Fitting a helical minibinder to ribosomal protein bS16

A surface crowded with arginine and lysine poses an awkward chemical problem: its charges are comfortable in water, and a binder has to compensate for any water it displaces. This site on bS16, a protein of the bacterial small ribosomal subunit, mixes those charges with nonpolar patches.

The target sequence: MLATKIRLKRIGRRNRPFYRMVVMDSRSRRDGAAIEELGWYNPIDLDHSFSLKEERILHWLKDGAQTTEAAHKLLRRAGLAHRWHLIKQGLSENQVEKEMQKWKLNRDEVIQSRSVKKQKLDGEDNKDKKEKTDVPSEEEE

The 70-residue starting binder: PPGLTPEELAAARQTLKDQLIAVEASRRALTAGVPEGSEEWNRIDDEHMDMAEQRMVDHENYLRANGVEQ

The predicted pose of the binder on its target:
């Protein structure tokens, strides 16, 4: 049985770190060859950009791959950890997709509350969302 | 209680960026003149990747501790 681990590898130039998500043999040294490249993560970008090959990652998770803690956090941010959790619960593809749409909508609300650069305006008040607790955590305006 | 202000979230993200840039700068300085692929190069690279990953984990833990749900 293949023991595999999903992890990050650094690929960057100069002082601009870029990371690639890979799957590799769990016994390999960090400098060992990757079995497959699964995506990338750029933490320098304002949006913390990443691109992950969802189907390939799910394949390796189903095959029993472990994840490093950092890789898992990125999978959580991308929604793949949530999707994998739903798949493990035995939900059908339709049910998984329905739940993922809920997750995506909640993610958009969290992102909307950020104010790195585009939120110099006093646009919204976080208290509106938090003071309205009589709903099941959906939009409550 | 929940959440971070937009300013606090922006500061946390900037802190992670600064930390990862510093880790990469340190790695480049220590590997200058070290043959790529050597044992010493790989050790330095491993150590700095561990440092970078810890910064990512600490960042995500901070966000979760302050109610930033994902």
């Amino acid at each position: 049985m293949l023991a595999t681990k999903i992890r990050l590898k650094r690929i960057g130039r100069r002082n601009r770190p870029f990371y690639r998500m890979v799957v590799m043999d769990s016994r390999s040294r960090r400098d060992g060859a990757a079995i497959e490249e699964l995506g990338w993560y750029n933490p320098i970008d304002l949006d913390h950009s990443f691109s992950l090959k969802e189907e390939r990652i799910l394949h390796w998770l189903k095959d029993g791959a472990q994840t490093t803690e950092a890789a898992h956090k990125l999978l959580r941010r991308a929604g793949l950890a949530h999707r994998w959790h739903l798949i493990k619960q035995g939900l059908s593809e339709n049910q998984v997709e329905k739940e993922m749409q809920k997750w995506k909508l909640n993610r958009d609300e969290v992102i909307q509350s950020r104010s790195v650069k585009k939120q110099k305006l006093d646009g919204e008040d976080n208290k509106d969302k938090k003071e309205k607790t009589d709903v099941p955590s959906e939009e409550e305006e | 209680p929940p959440g971070l202000t937009p300013e606090e979230l922006a500061a946390a993200r900037q802190t992670l960026k600064d930390q990862l840039i510093a880790v990469e700068a340190s790695r480049r300085a220590l590997t200058a003149g070290v043959p790529e692929g050597s044992e010493e190069w790989n050790r330095i690279d491993d150590e700095h990747m561990d440092m970078a990953e810890q910064r990512m984990v600490d960042h995500e833990n901070y966000l979760r501790a302050n109610g930033v749900e994902q």

Every structure and binding outcome here is a computed prediction, with no assay behind it. The binder meets the target with two helices, and each mutant is built on, and compared with, the best design so far, called the incumbent.

1. L20G sharply reduces predicted target engagement. In the first helix, L20 rests against target P43, whereas the glycine mutant has no reliable bound pose. Glycine removes the side chain and tends to loosen helices, and either effect could contribute.

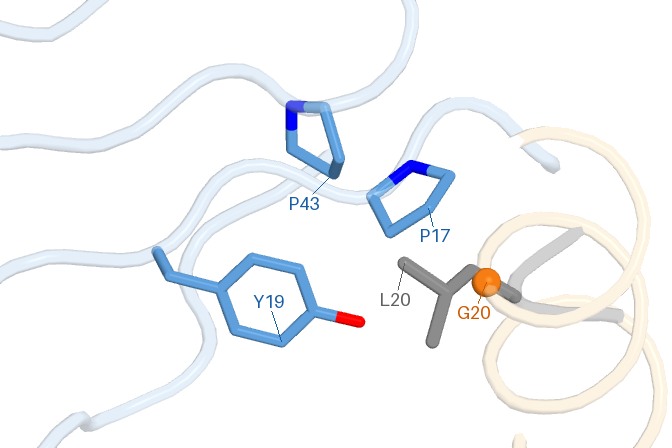
L20G laid onto the earlier pose beside target P17, Y19 and P43, with the old side chain gray, the new residue orange and target residues blue. Each close-up shows one of several predicted models, with close polar atoms joined by dashes; a bond that most other predictions lack is treated as absent in the text.

2. I21V is predicted to bind about as well as the incumbent, which stays. Isoleucine in the first helix leans on target I44, while the shorter valine only grazes N15, P17 and I44. The extra carbon appears to matter little in this pose.

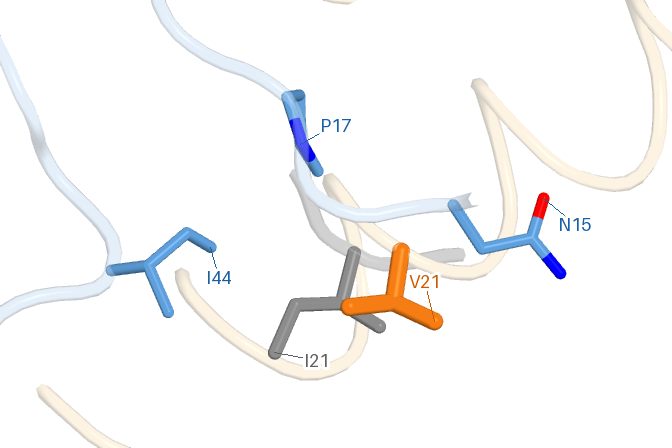
I21V with target N15, P17 and I44.

3. E24F should bind far less tightly than the incumbent. The first-helix glutamate forms a salt bridge with target R10, and with phenylalanine no convincing complex emerges. Lost charge, added bulk or both may be responsible.

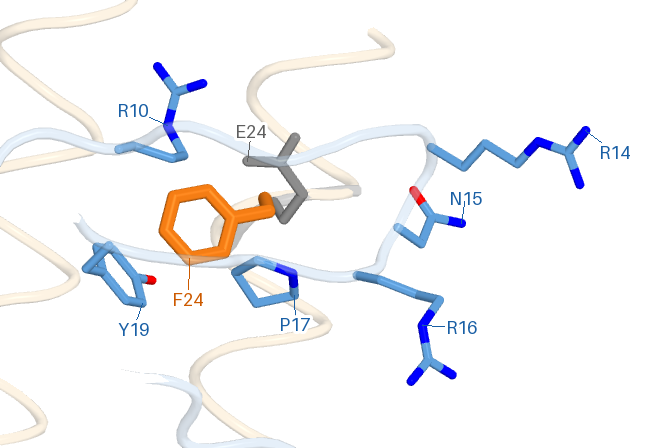
E24F laid onto the earlier pose, among target R10, R14, N15, R16, P17 and Y19.

4. E24D is predicted to be a far better binder and becomes the incumbent. Aspartate keeps the salt bridge to target R10 and also packs against it. As the pose shifts, binder L16 meets target I44, binder I21 moves from I44 to N15, and binder R27 no longer sits close to the like-charged R10. The shorter acid plausibly lets the first helix seat better.

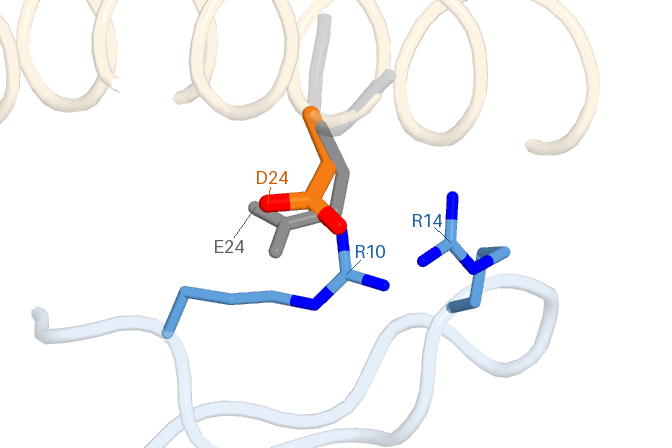
E24D with target R10 and R14, the old binder laid onto the new pose.

5. For R28E, the computed verdict is strongly destabilizing for binding. First-helix R28 lies against target R14 despite their like charges. Glutamate looks like a natural partner for R14, yet it holds no steady contact and the pose shifts. Arginine's packing may matter more than its charge.

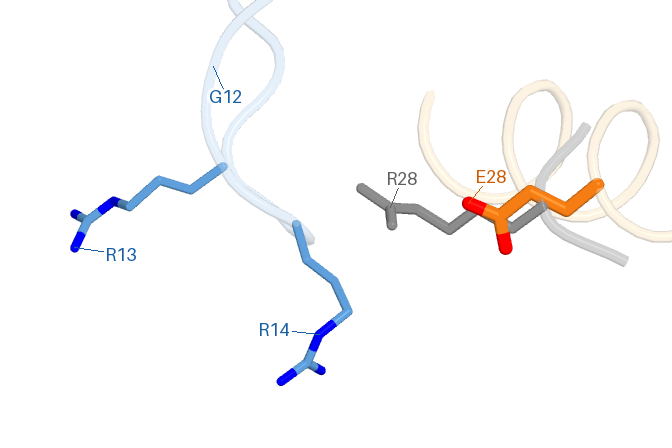
R28E with target G12, R13 and R14.

6. With R28Q, the modelled interaction is badly undermined. Glutamine both touches and hydrogen-bonds to target R14, and the shifted pose adds a salt bridge from binder D46 to target R30. These contacts do not explain the loss, though both replacements suggest a preference for arginine.

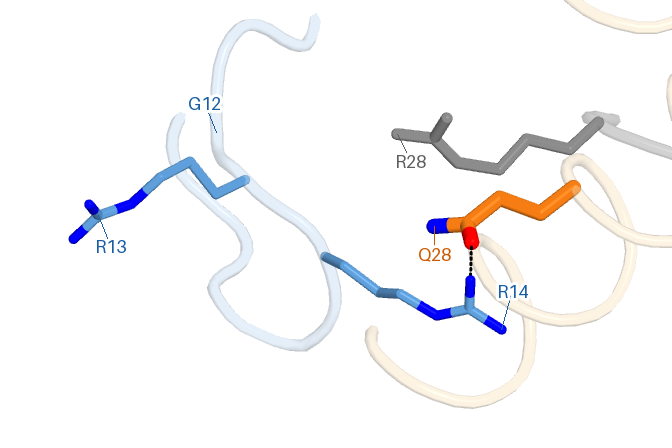
R28Q with target G12, R13 and R14.

7. D46Q greatly reduces predicted engagement. On the second helix, D46 sits against target R29, but glutamine only brushes target R13, with the binder in a different pose. Glutamine apparently fails to support the earlier arrangement.

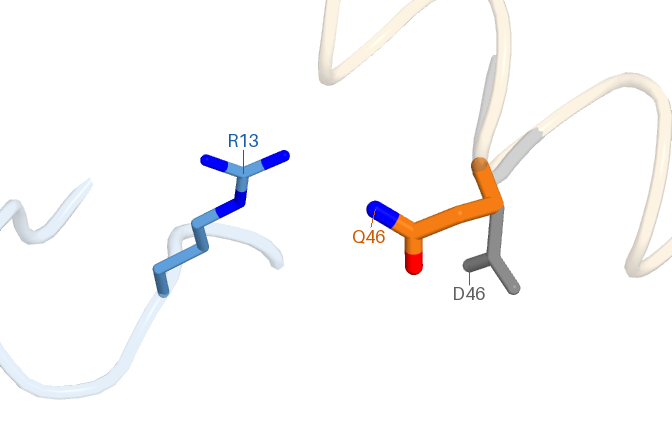
D46Q with target R13, the old binder laid onto the new pose.

8. L4I is predicted to bind worse than the incumbent. This loop leucine only skims target K118, and isoleucine has no lasting contact. The pose shifts, but so faint a contact hardly accounts for the decline.

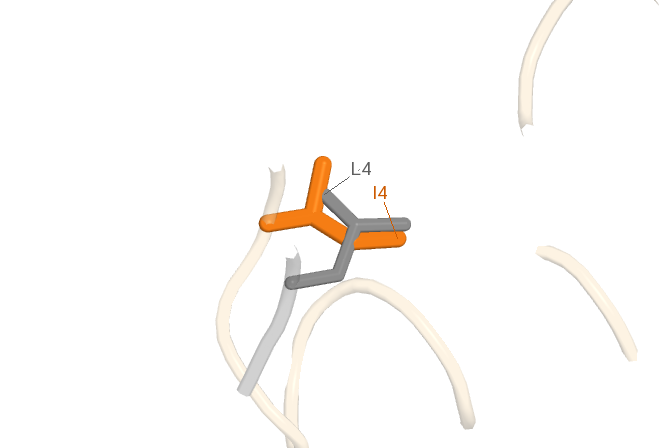
L4I, the old binder laid onto the new pose, with no target residue near enough to draw.

9. V57R should bind much less tightly. The second-helix valine nestles against target E69, A70 and K73. Arginine trades that packing for a salt bridge to target E69, and in the shifted pose binder E53 loses its hold on target L8. The new ion pair seems a poor exchange for a compact fit.

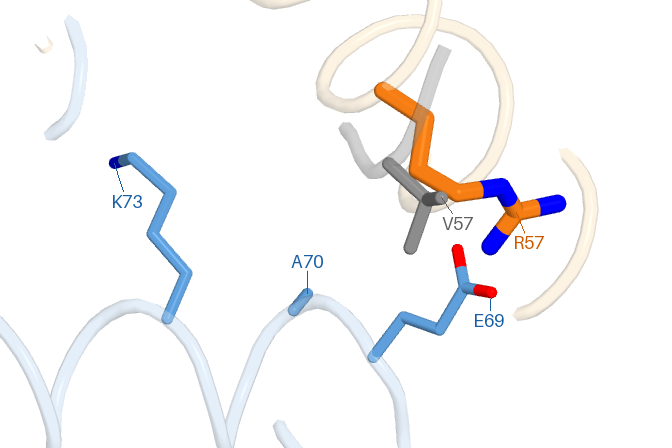
V57R with target E69, A70 and K73.

10. E53S is expected to be a worse binder. From the second helix, E53 forms a salt bridge with target R7, hydrogen-bonds to T68 and the L8 backbone, and packs against L8, T68 and A70. Serine keeps only A70, probably being too short to reach the rest. The pose shifts, and binder D50 also loses its bridge to R7.

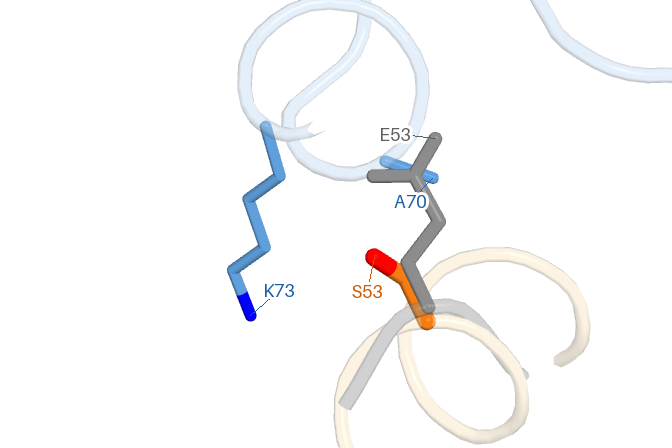
E53S with target A70 and K73, the old binder laid onto the new pose.

11. G67I is computed to destabilize binding. The loop glycine makes glancing contact with target R114, and isoleucine finds no steady partner. Nearby, binder E69 loses its salt bridge to R114, and the binder's Q70 backbone loses a hydrogen bond to target R107. Glycine's flexibility may help position this tail.

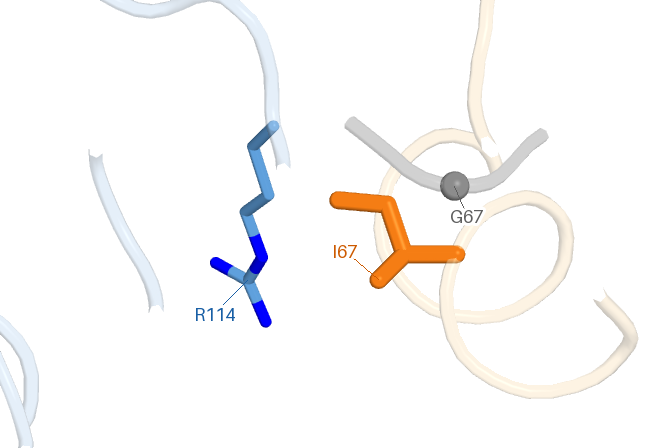
G67I with target R114.

12. E53Y severely undermines the predicted interaction. Tyrosine lies against target L8, A70, K73 and L74 but makes none of glutamate's polar links, and the bridge from binder D50 to target R7 again disappears. Together with serine, this suggests that packing cannot replace the acid's bonding network.

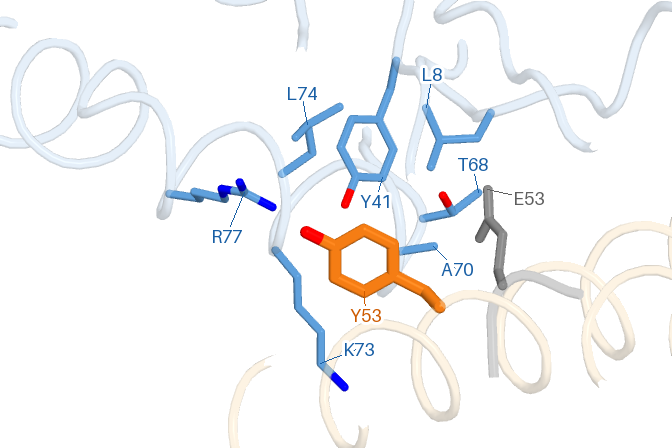
E53Y with target L8, Y41, T68, A70, K73, L74 and R77.

13. L20V steeply lowers modelled engagement. Valine touches the same target residues as the incumbent's leucine: P17, Y19 and P43. However, the pose shifts, binder L16 leaves target I44, and binder R27 returns to the like-charged target R10. As the glycine mutant also suggests, leucine's reach may set how this helix sits.

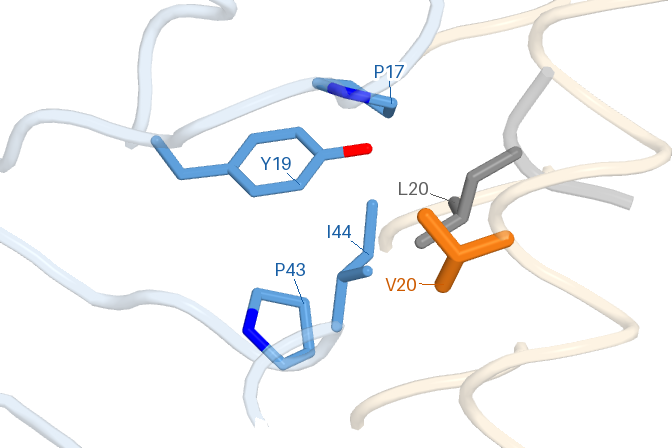
L20V with target P17, Y19, P43 and I44.

14. Next to the incumbent, M49Y is predicted to bind far worse. The second-helix methionine lies along target R7, L8, K9, R10 and Y19. Tyrosine hydrogen-bonds to R7 and the L8 backbone but gives up K9, R10 and Y19, while binder E53 loses its own bond to that backbone. The rigid ring may disrupt a site that a flexible chain fits.

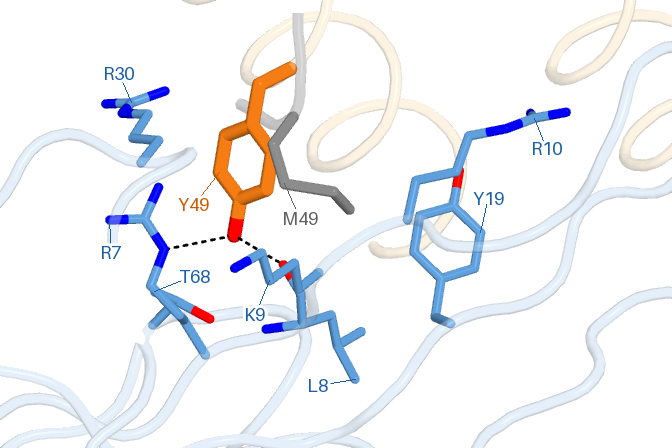
M49Y with target R7, L8, K9, R10, Y19, R30 and T68.

15. P1Q should bind about as well as the incumbent, and it is not carried forward. Neither residue makes steady contact with the target from the binder's N terminus, consistent with a neutral change.

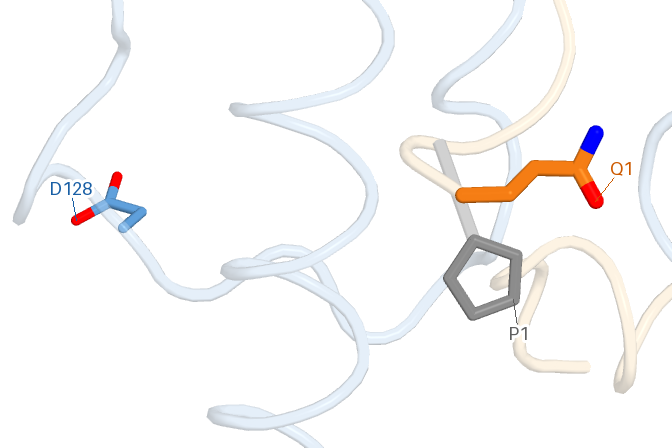
P1Q with target D128.

16. D46F is expected to be a better binder and joins E24D in the incumbent. Where aspartate touches target R29, phenylalanine settles against M24 and G32, and binder M49 now reaches M24 too. This nonpolar cluster seems to outweigh losing the contact of M49 with target L8 and the salt bridge from binder E60 to target R77.

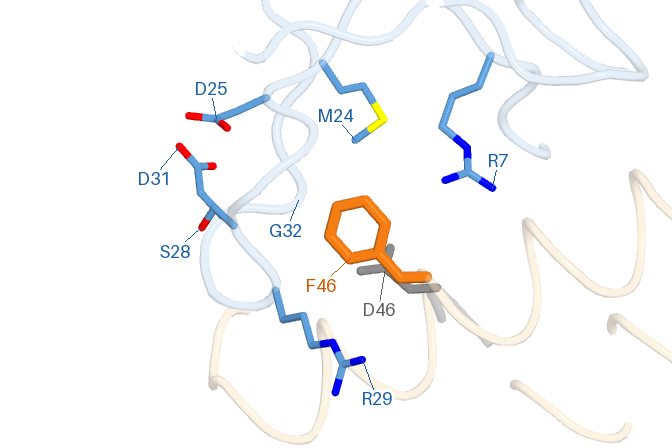
D46F with target R7, M24, D25, S28, R29, D31 and G32.

17. For D24M, the prediction is a large destabilization of binding. Aspartate packs and pairs with target R10, while methionine yields no dependable pose. With phenylalanine faring similarly, the missing negative charge is the likely common cause.

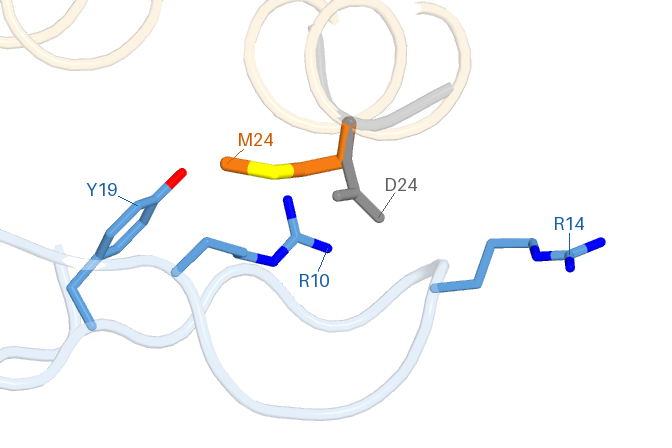
D24M laid onto the earlier pose, beside target R10, R14 and Y19.

The best design overall is E24D/D46F, predicted to bind far better than the start: PPGLTPEELAAARQTLKDQLIAVDASRRALTAGVPEGSEEWNRIDFEHMDMAEQRMVDHENYLRANGVEQ

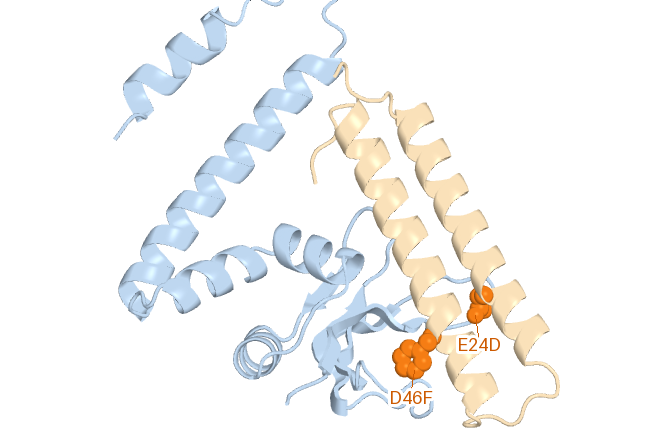
The final complex, with the target pale blue, the binder pale orange and the E24D/D46F side chains as orange spheres.

The predictions favor precisely placed acids supported by close packing. On the binder's first helix, that means a short acid at 24 for target R10, leucine at 20 for the patch of target P17, Y19 and P43, and arginine at 28 alongside target R14. On the second, they favor phenylalanine at 46 and flexible methionine at 49 around target M24, glutamate at 53 to link target R7, L8 and T68, and compact valine at 57 against target A70. Glycine at 67 appears to help the tail reach the target's arginines.

They disfavor removing the acid at 24 or 53, shortening the side chain at 20, and putting tyrosine at 49. They also caution against choosing residues by charge alone: glutamate at 28 and arginine at 57 each complement a nearby target charge, yet both are predicted to bind far worse than the side chains already packed there.